Target, a GCN5-related N-acetyltransferase from Sediminispirochaeta: MIRPATIEDTKPIAHIIIKAWEQAYTGIIDPDYPKNMKESTFIDIIGSNILQERETIFLYEDHAQIRGFISGKRQEGTYDCQVIGFYILPEYQGKGIGTALLSHMKHHFKAQGCKAMIIWTLLHAKNNSFYKNQGGIASENAQLEIGSRRYPGVGFSYTL

Starting design, an 80-residue minibinder: MDIEEFMDLLLILLKRYGVDEEDVDFEDARKLIEMLLNGEITEEEAEEYVKEALKDNKKYLEVMMEIIEQVIILKGRDVN

The site includes a helical surface around target T41, F42, D44 and I45, and a pocket bordered by target W21, Y25 and the strands carrying I84 and W120. Binder helices 1 and 4 lie against the surface, and the binder's tail, residues 77–80, enters the pocket. Every structure and binding outcome here is computed, with none measured by experiment. Each variant carries edits to the incumbent, the best binder so far.

## Variant 1: D78→G

Binder D78, in the tail, packs against target I84. In this model, D78→G appears to improve binding, and the variant becomes the incumbent. G78 forms a backbone-to-backbone hydrogen bond with target I84. Glycine probably lets the tail approach the strand and spares it a charge beside a hydrophobic residue.

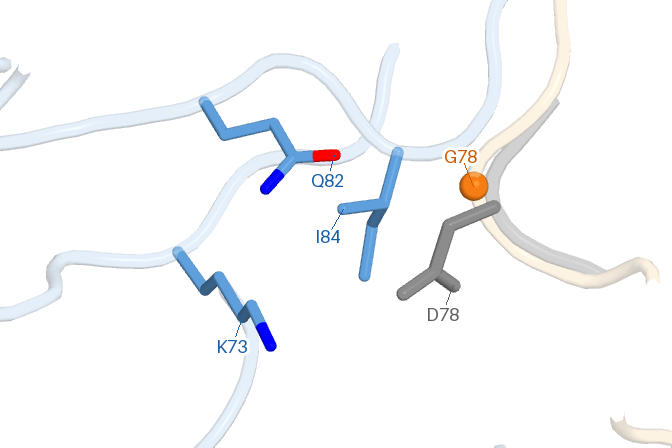
D78→G near target K73, Q82 and I84, with the old side chain gray, the new one orange and target residues blue. Throughout, dashed lines are the polar contacts of just the one model drawn; the text follows the consensus of the predictions, so the two can differ.

## Variant 2: R77→S

Binder R77 forms a salt bridge with target E55. With R77→S in place, predicted engagement is far worse than the incumbent's. Serine only grazes target W21 and Y33. It lacks the length and charge to pair with target E55, which likely explains the decline.

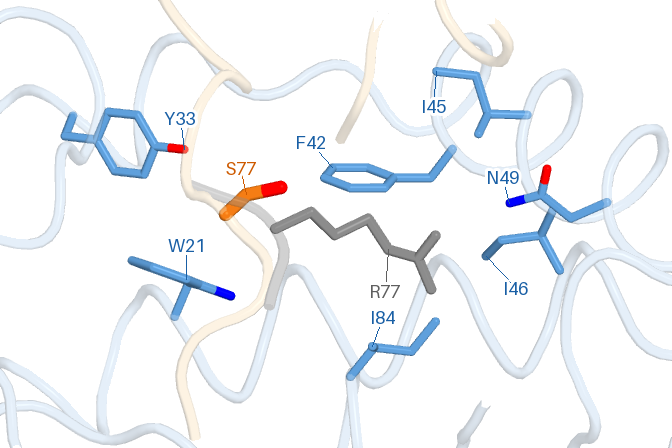
R77→S with target W21, Y33, F42 and I84 among its neighbors.

## Variant 3: A46→G

Binder A46, in helix 3, has no steady target contact. Predicted affinity for A46→G shows little departure from the incumbent, which stays. Glycine makes no steady contact either, consistent with a position outside the interface.

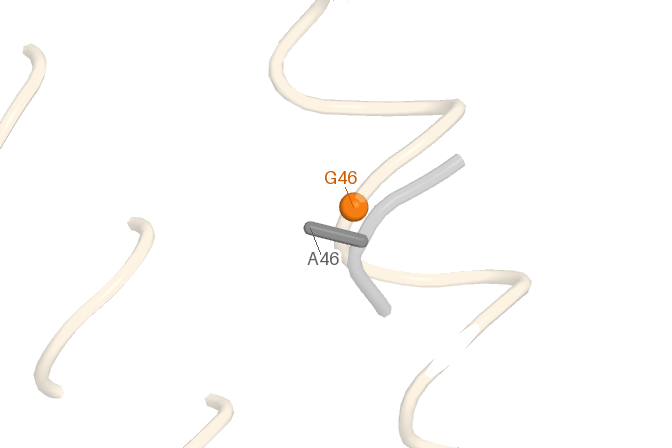
A46→G, with no target residue close enough to draw.

## Variant 4: Q70→N and N80→S

Binder Q70, in helix 4, rests on target T41. Binder N80 hydrogen-bonds to the backbone of target V83, G85, F86 and W120. This variant's computed binding is far weaker than the incumbent's. N70 still touches target T41 and hydrogen-bonds to it, whereas S80 retains only bonds made through its own backbone. Losing the asparagine's network is the likelier cause, though the edits are not separated.

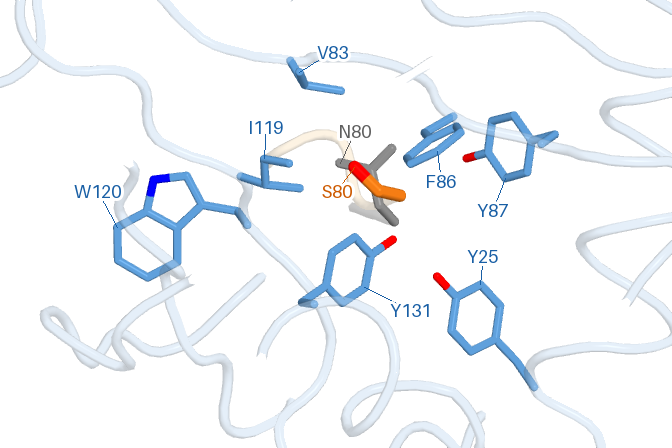
N80→S among target residues including V83, F86 and W120.

## Variant 5: E4→Q and I12→V

In helix 1, binder E4 brushes target R54, and binder I12 brushes target D44 and S48. Once both edits are introduced, predicted binding is about the same, and neither is kept. Q4 and V12 remain in marginal contact with target R54 and D44, respectively, so there was probably little to lose.

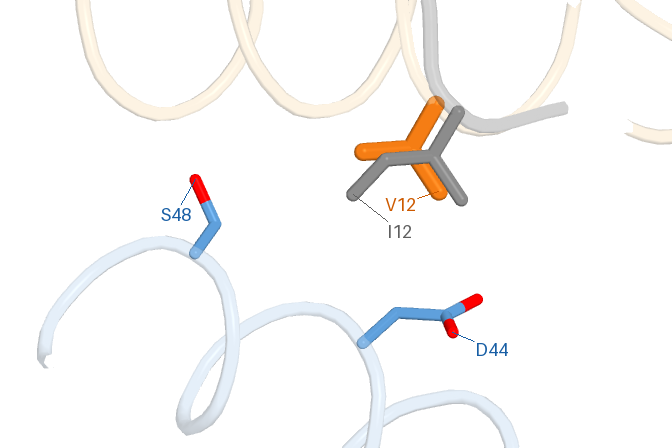
I12→V beside target D44 and S48.

## Variant 6: F6→V, A46→G, I73→V and G76→A

Binder F6 and A46 have no steady target contact. In helix 4, binder I73 packs on target N36, M37 and F42, while binder G76 lightly touches target W21, Y33 and the stretch around I146. In this model, the combination appears to bind far better, and all four edits enter the incumbent.

V73 keeps the old contacts and adds packing on target Y33, and A76 settles against target W21 and I146. Binder Q70 and R77 gain contacts too, while V6 and G46 stay off the interface. Alanine plausibly fills a small hydrophobic gap and steadies the helix end, but no edit can take sole credit, and A46→G alone made little difference.

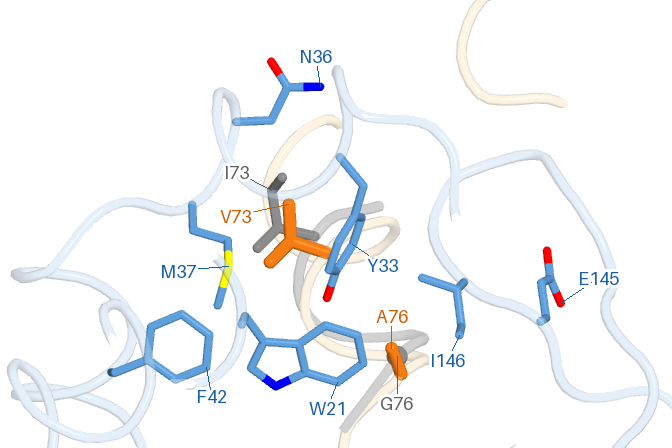
I73→V and G76→A near target W21, Y33, M37, F42 and I146.

## Variant 7: E69→R and V73→T

Binder E69 skims target N36 and K38, and binder V73 packs on target Y33, N36, M37 and F42. With these edits, the target is predicted to be engaged less well than by the incumbent. T73 keeps a backbone hydrogen bond to target Y33 but packs only on F42, and binder Q70 loses contacts with target N36 and K38. A hydroxyl may suit this largely hydrophobic patch poorly, and R69 brings positive charge near target K38; either could contribute.

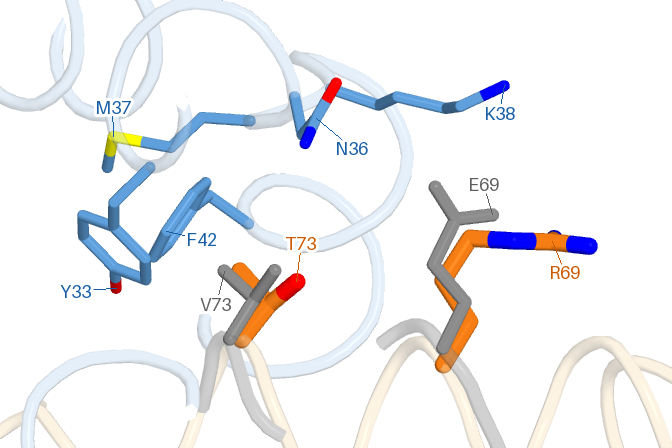
V73→T and E69→R near target Y33, N36, M37, K38 and F42.

## Variant 8: L9→M and I72→V

Binder L9 packs on target D44, and binder I72 on target G147. Predicted affinity for the pair declines from the incumbent's. M9 loses that packing and only grazes target T41, while V72 still meets target G147. Looser helix 1 packing is a possible cause, but the smaller valine may also matter.

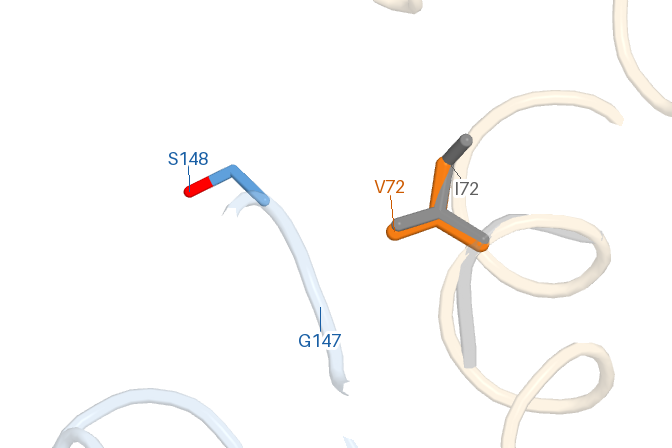
I72→V beside target G147 and S148.

## Variant 9: E66→Y

Binder E66, in helix 4, forms a salt bridge with target K38. The variant's modelled binding is on par with the incumbent's, so it is not adopted. Y66 packs on target K38 and hydrogen-bonds to target S40 and T41, while binder E69 takes over the salt bridge. These contacts seem to compensate for the lost one.

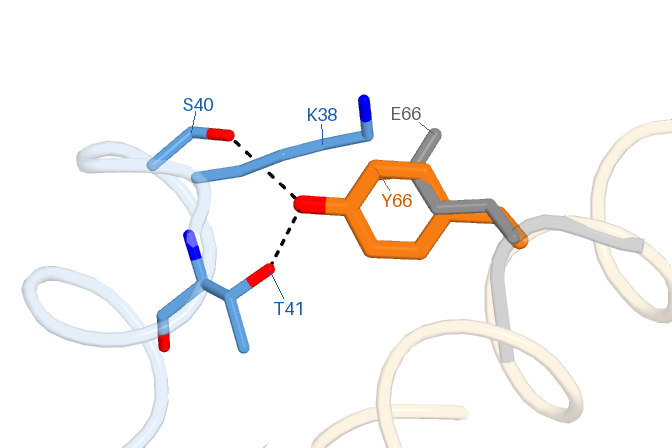
E66→Y beside target K38, S40 and T41.

## Variant 10: L9→F, E69→A, V73→I and L74→H

Binder L9 meets target D44, binder E69 lies near target K38, and binder V73 sits against target Y33 and M37. Binder L74 covers target T41, F42 and I45. Once these edits are introduced, the design becomes a far weaker binder in the prediction. No reliable bound structure emerges, so new contacts cannot be read. Earlier incumbents accommodated isoleucine at 73, making polar histidine on a hydrophobic patch or bulky F9 likelier suspects.

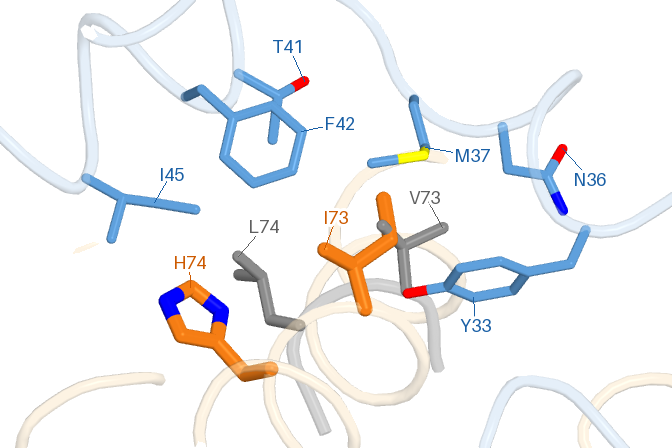
V73→I and L74→H near target Y33, M37, T41, F42 and I45.

## Variant 11: V79→I

Binder V79 nestles among target W21, L122, L144 and I146. In this model, V79→I appears to leave binding about unchanged, and valine stays. Isoleucine keeps these contacts and adds target T121. The pocket apparently has room for another carbon but gains little from it.

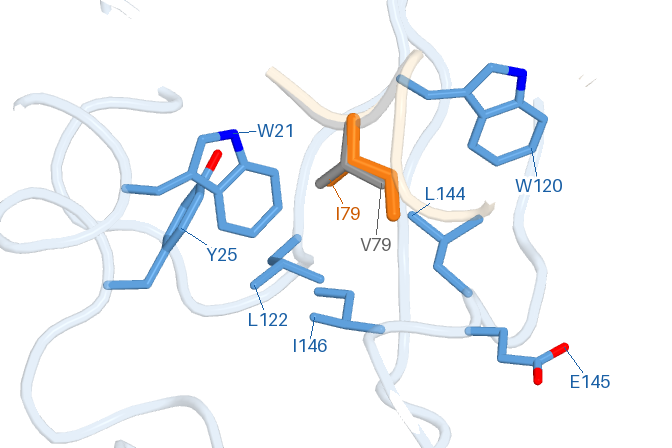
V79→I among target residues including W21, L122, L144 and I146.

## Variant 12: I72→T and L74→D

Binder I72 rests on target G147, and binder L74 on target T41, F42 and I45. With both edits in place, predicted engagement is far worse than the incumbent's. The model cannot place the binder with confidence. Burying aspartate against target F42 and I45 would be costly, although T72 also removes hydrophobic surface.

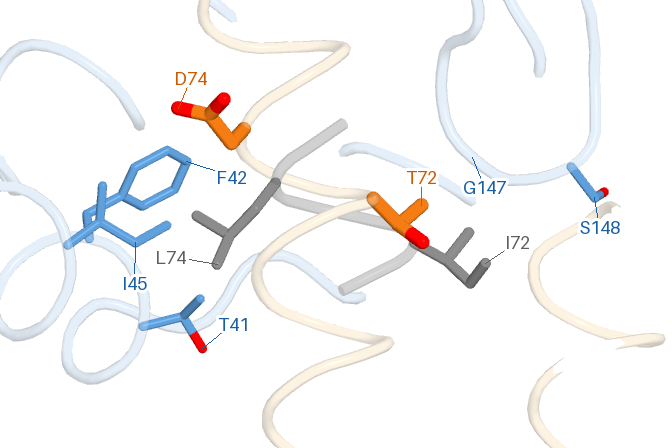
L74→D and I72→T near target T41, F42, I45, G147 and S148.

## Variant 13: N80→I

Binder N80 uses its side-chain amide to bond with the target's strand backbone. Predicted affinity for N80→I falls far below the incumbent's. Isoleucine packs widely, including on target V83, I84, F86 and Y131, but cannot make those side-chain hydrogen bonds. Together with the serine variant, this suggests that the pocket needs a polar group with asparagine's reach.

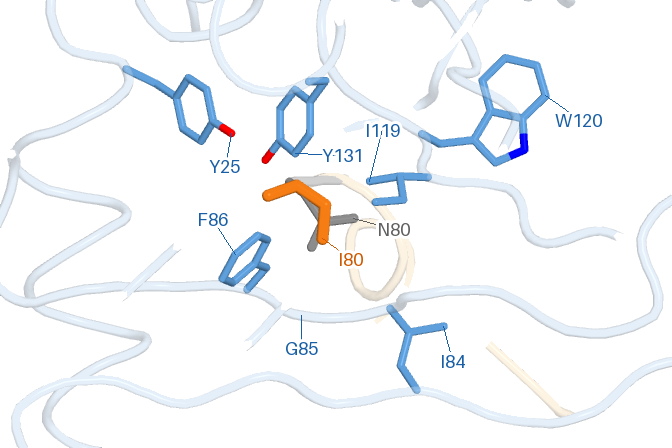
N80→I among target residues including I84, G85, F86, W120 and Y131.

## Variant 14: R77→E

Binder R77 lies against target F42 and pairs with target E55. This variant's computed binding is far weaker than the incumbent's. The packing disappears, and glutamate puts a negative charge near target E55. Repulsion may contribute, but neutral serine also fared badly, so losing the arginine is probably costly in itself.

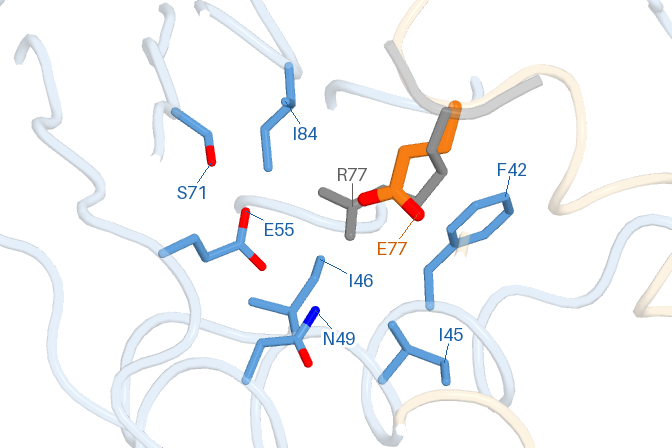
R77→E near target F42, I45, N49 and E55.

## Variant 15: M1→V and V71→T

Binder M1 packs on target I45, while binder V71 has no steady target contact. Once these edits are introduced, the design becomes a tighter binder in the prediction and takes over as incumbent. V1 scarcely reaches target I45, T71 stays off the interface, and binder Q70 gains a hydrogen bond to the backbone of target K38. The edited residues' own contacts do not explain the gain.

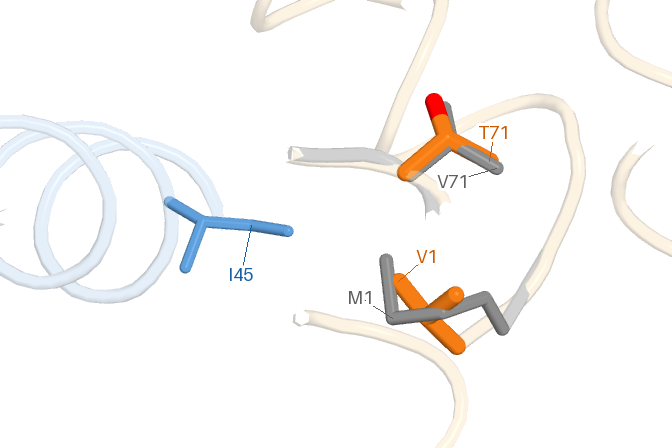
M1→V and V71→T, with target I45 drawn.

## Variant 16: L74→T

Binder L74 spans target T41, F42 and I45. In this model, L74→T appears to weaken binding, so leucine stays. Threonine still touches target F42 and I45 but loses T41. A shorter, more polar side chain probably covers this patch less well, in keeping with the histidine and aspartate variants.

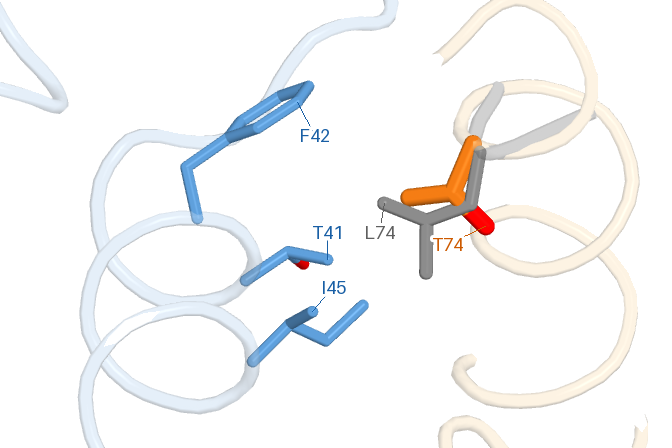
L74→T beside target T41, F42 and I45.

## The final design

Variant 15 is the overall best, carrying M1→V, F6→V, A46→G, V71→T, I73→V, G76→A and D78→G. Its interface is modelled with confidence, and its predicted binding is far better than the starting design's.

Final sequence: VDIEEVMDLLLILLKRYGVDEEDVDFEDARKLIEMLLNGEITEEEGEEYVKEALKDNKKYLEVMMEIIEQTIVLKARGVN

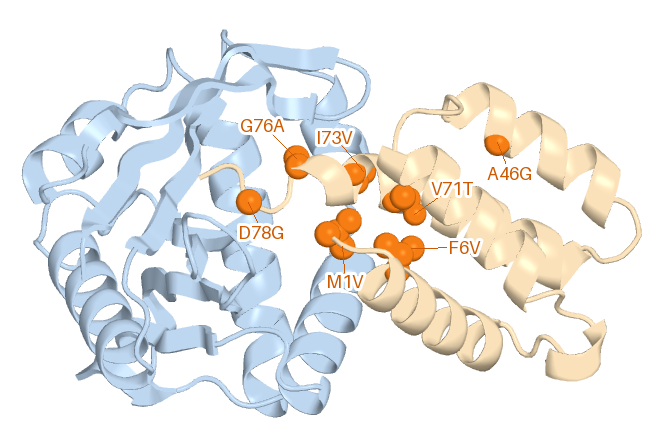
The final complex, with the target pale blue, the binder pale orange and side chains that differ from the start as orange spheres.

## What this target wants

In the binder's tail, the predictions favor arginine at 77 to pair with target E55, glycine at 78 against target I84, valine or isoleucine at 79 in the hydrophobic pocket, and asparagine at 80 to bond with the strand backbone.

On helix 4, they favor leucine at 74 over target F42 and I45. Valine at 73 and alanine at 76 fit near target Y33 and W21, though their benefit appears only in a combined edit. Binder Q70 supplies hydrogen bonds around target N36–T41, and position 66 accepts glutamate or tyrosine. On helix 1, binder D8 and R16 pair with target R54 and D44 but were never varied.

The predictions argue against polar or charged residues at 74, against losing the long, positive side chain at 77, and against trading the hydrogen bonds of binder N80 for hydrophobic packing.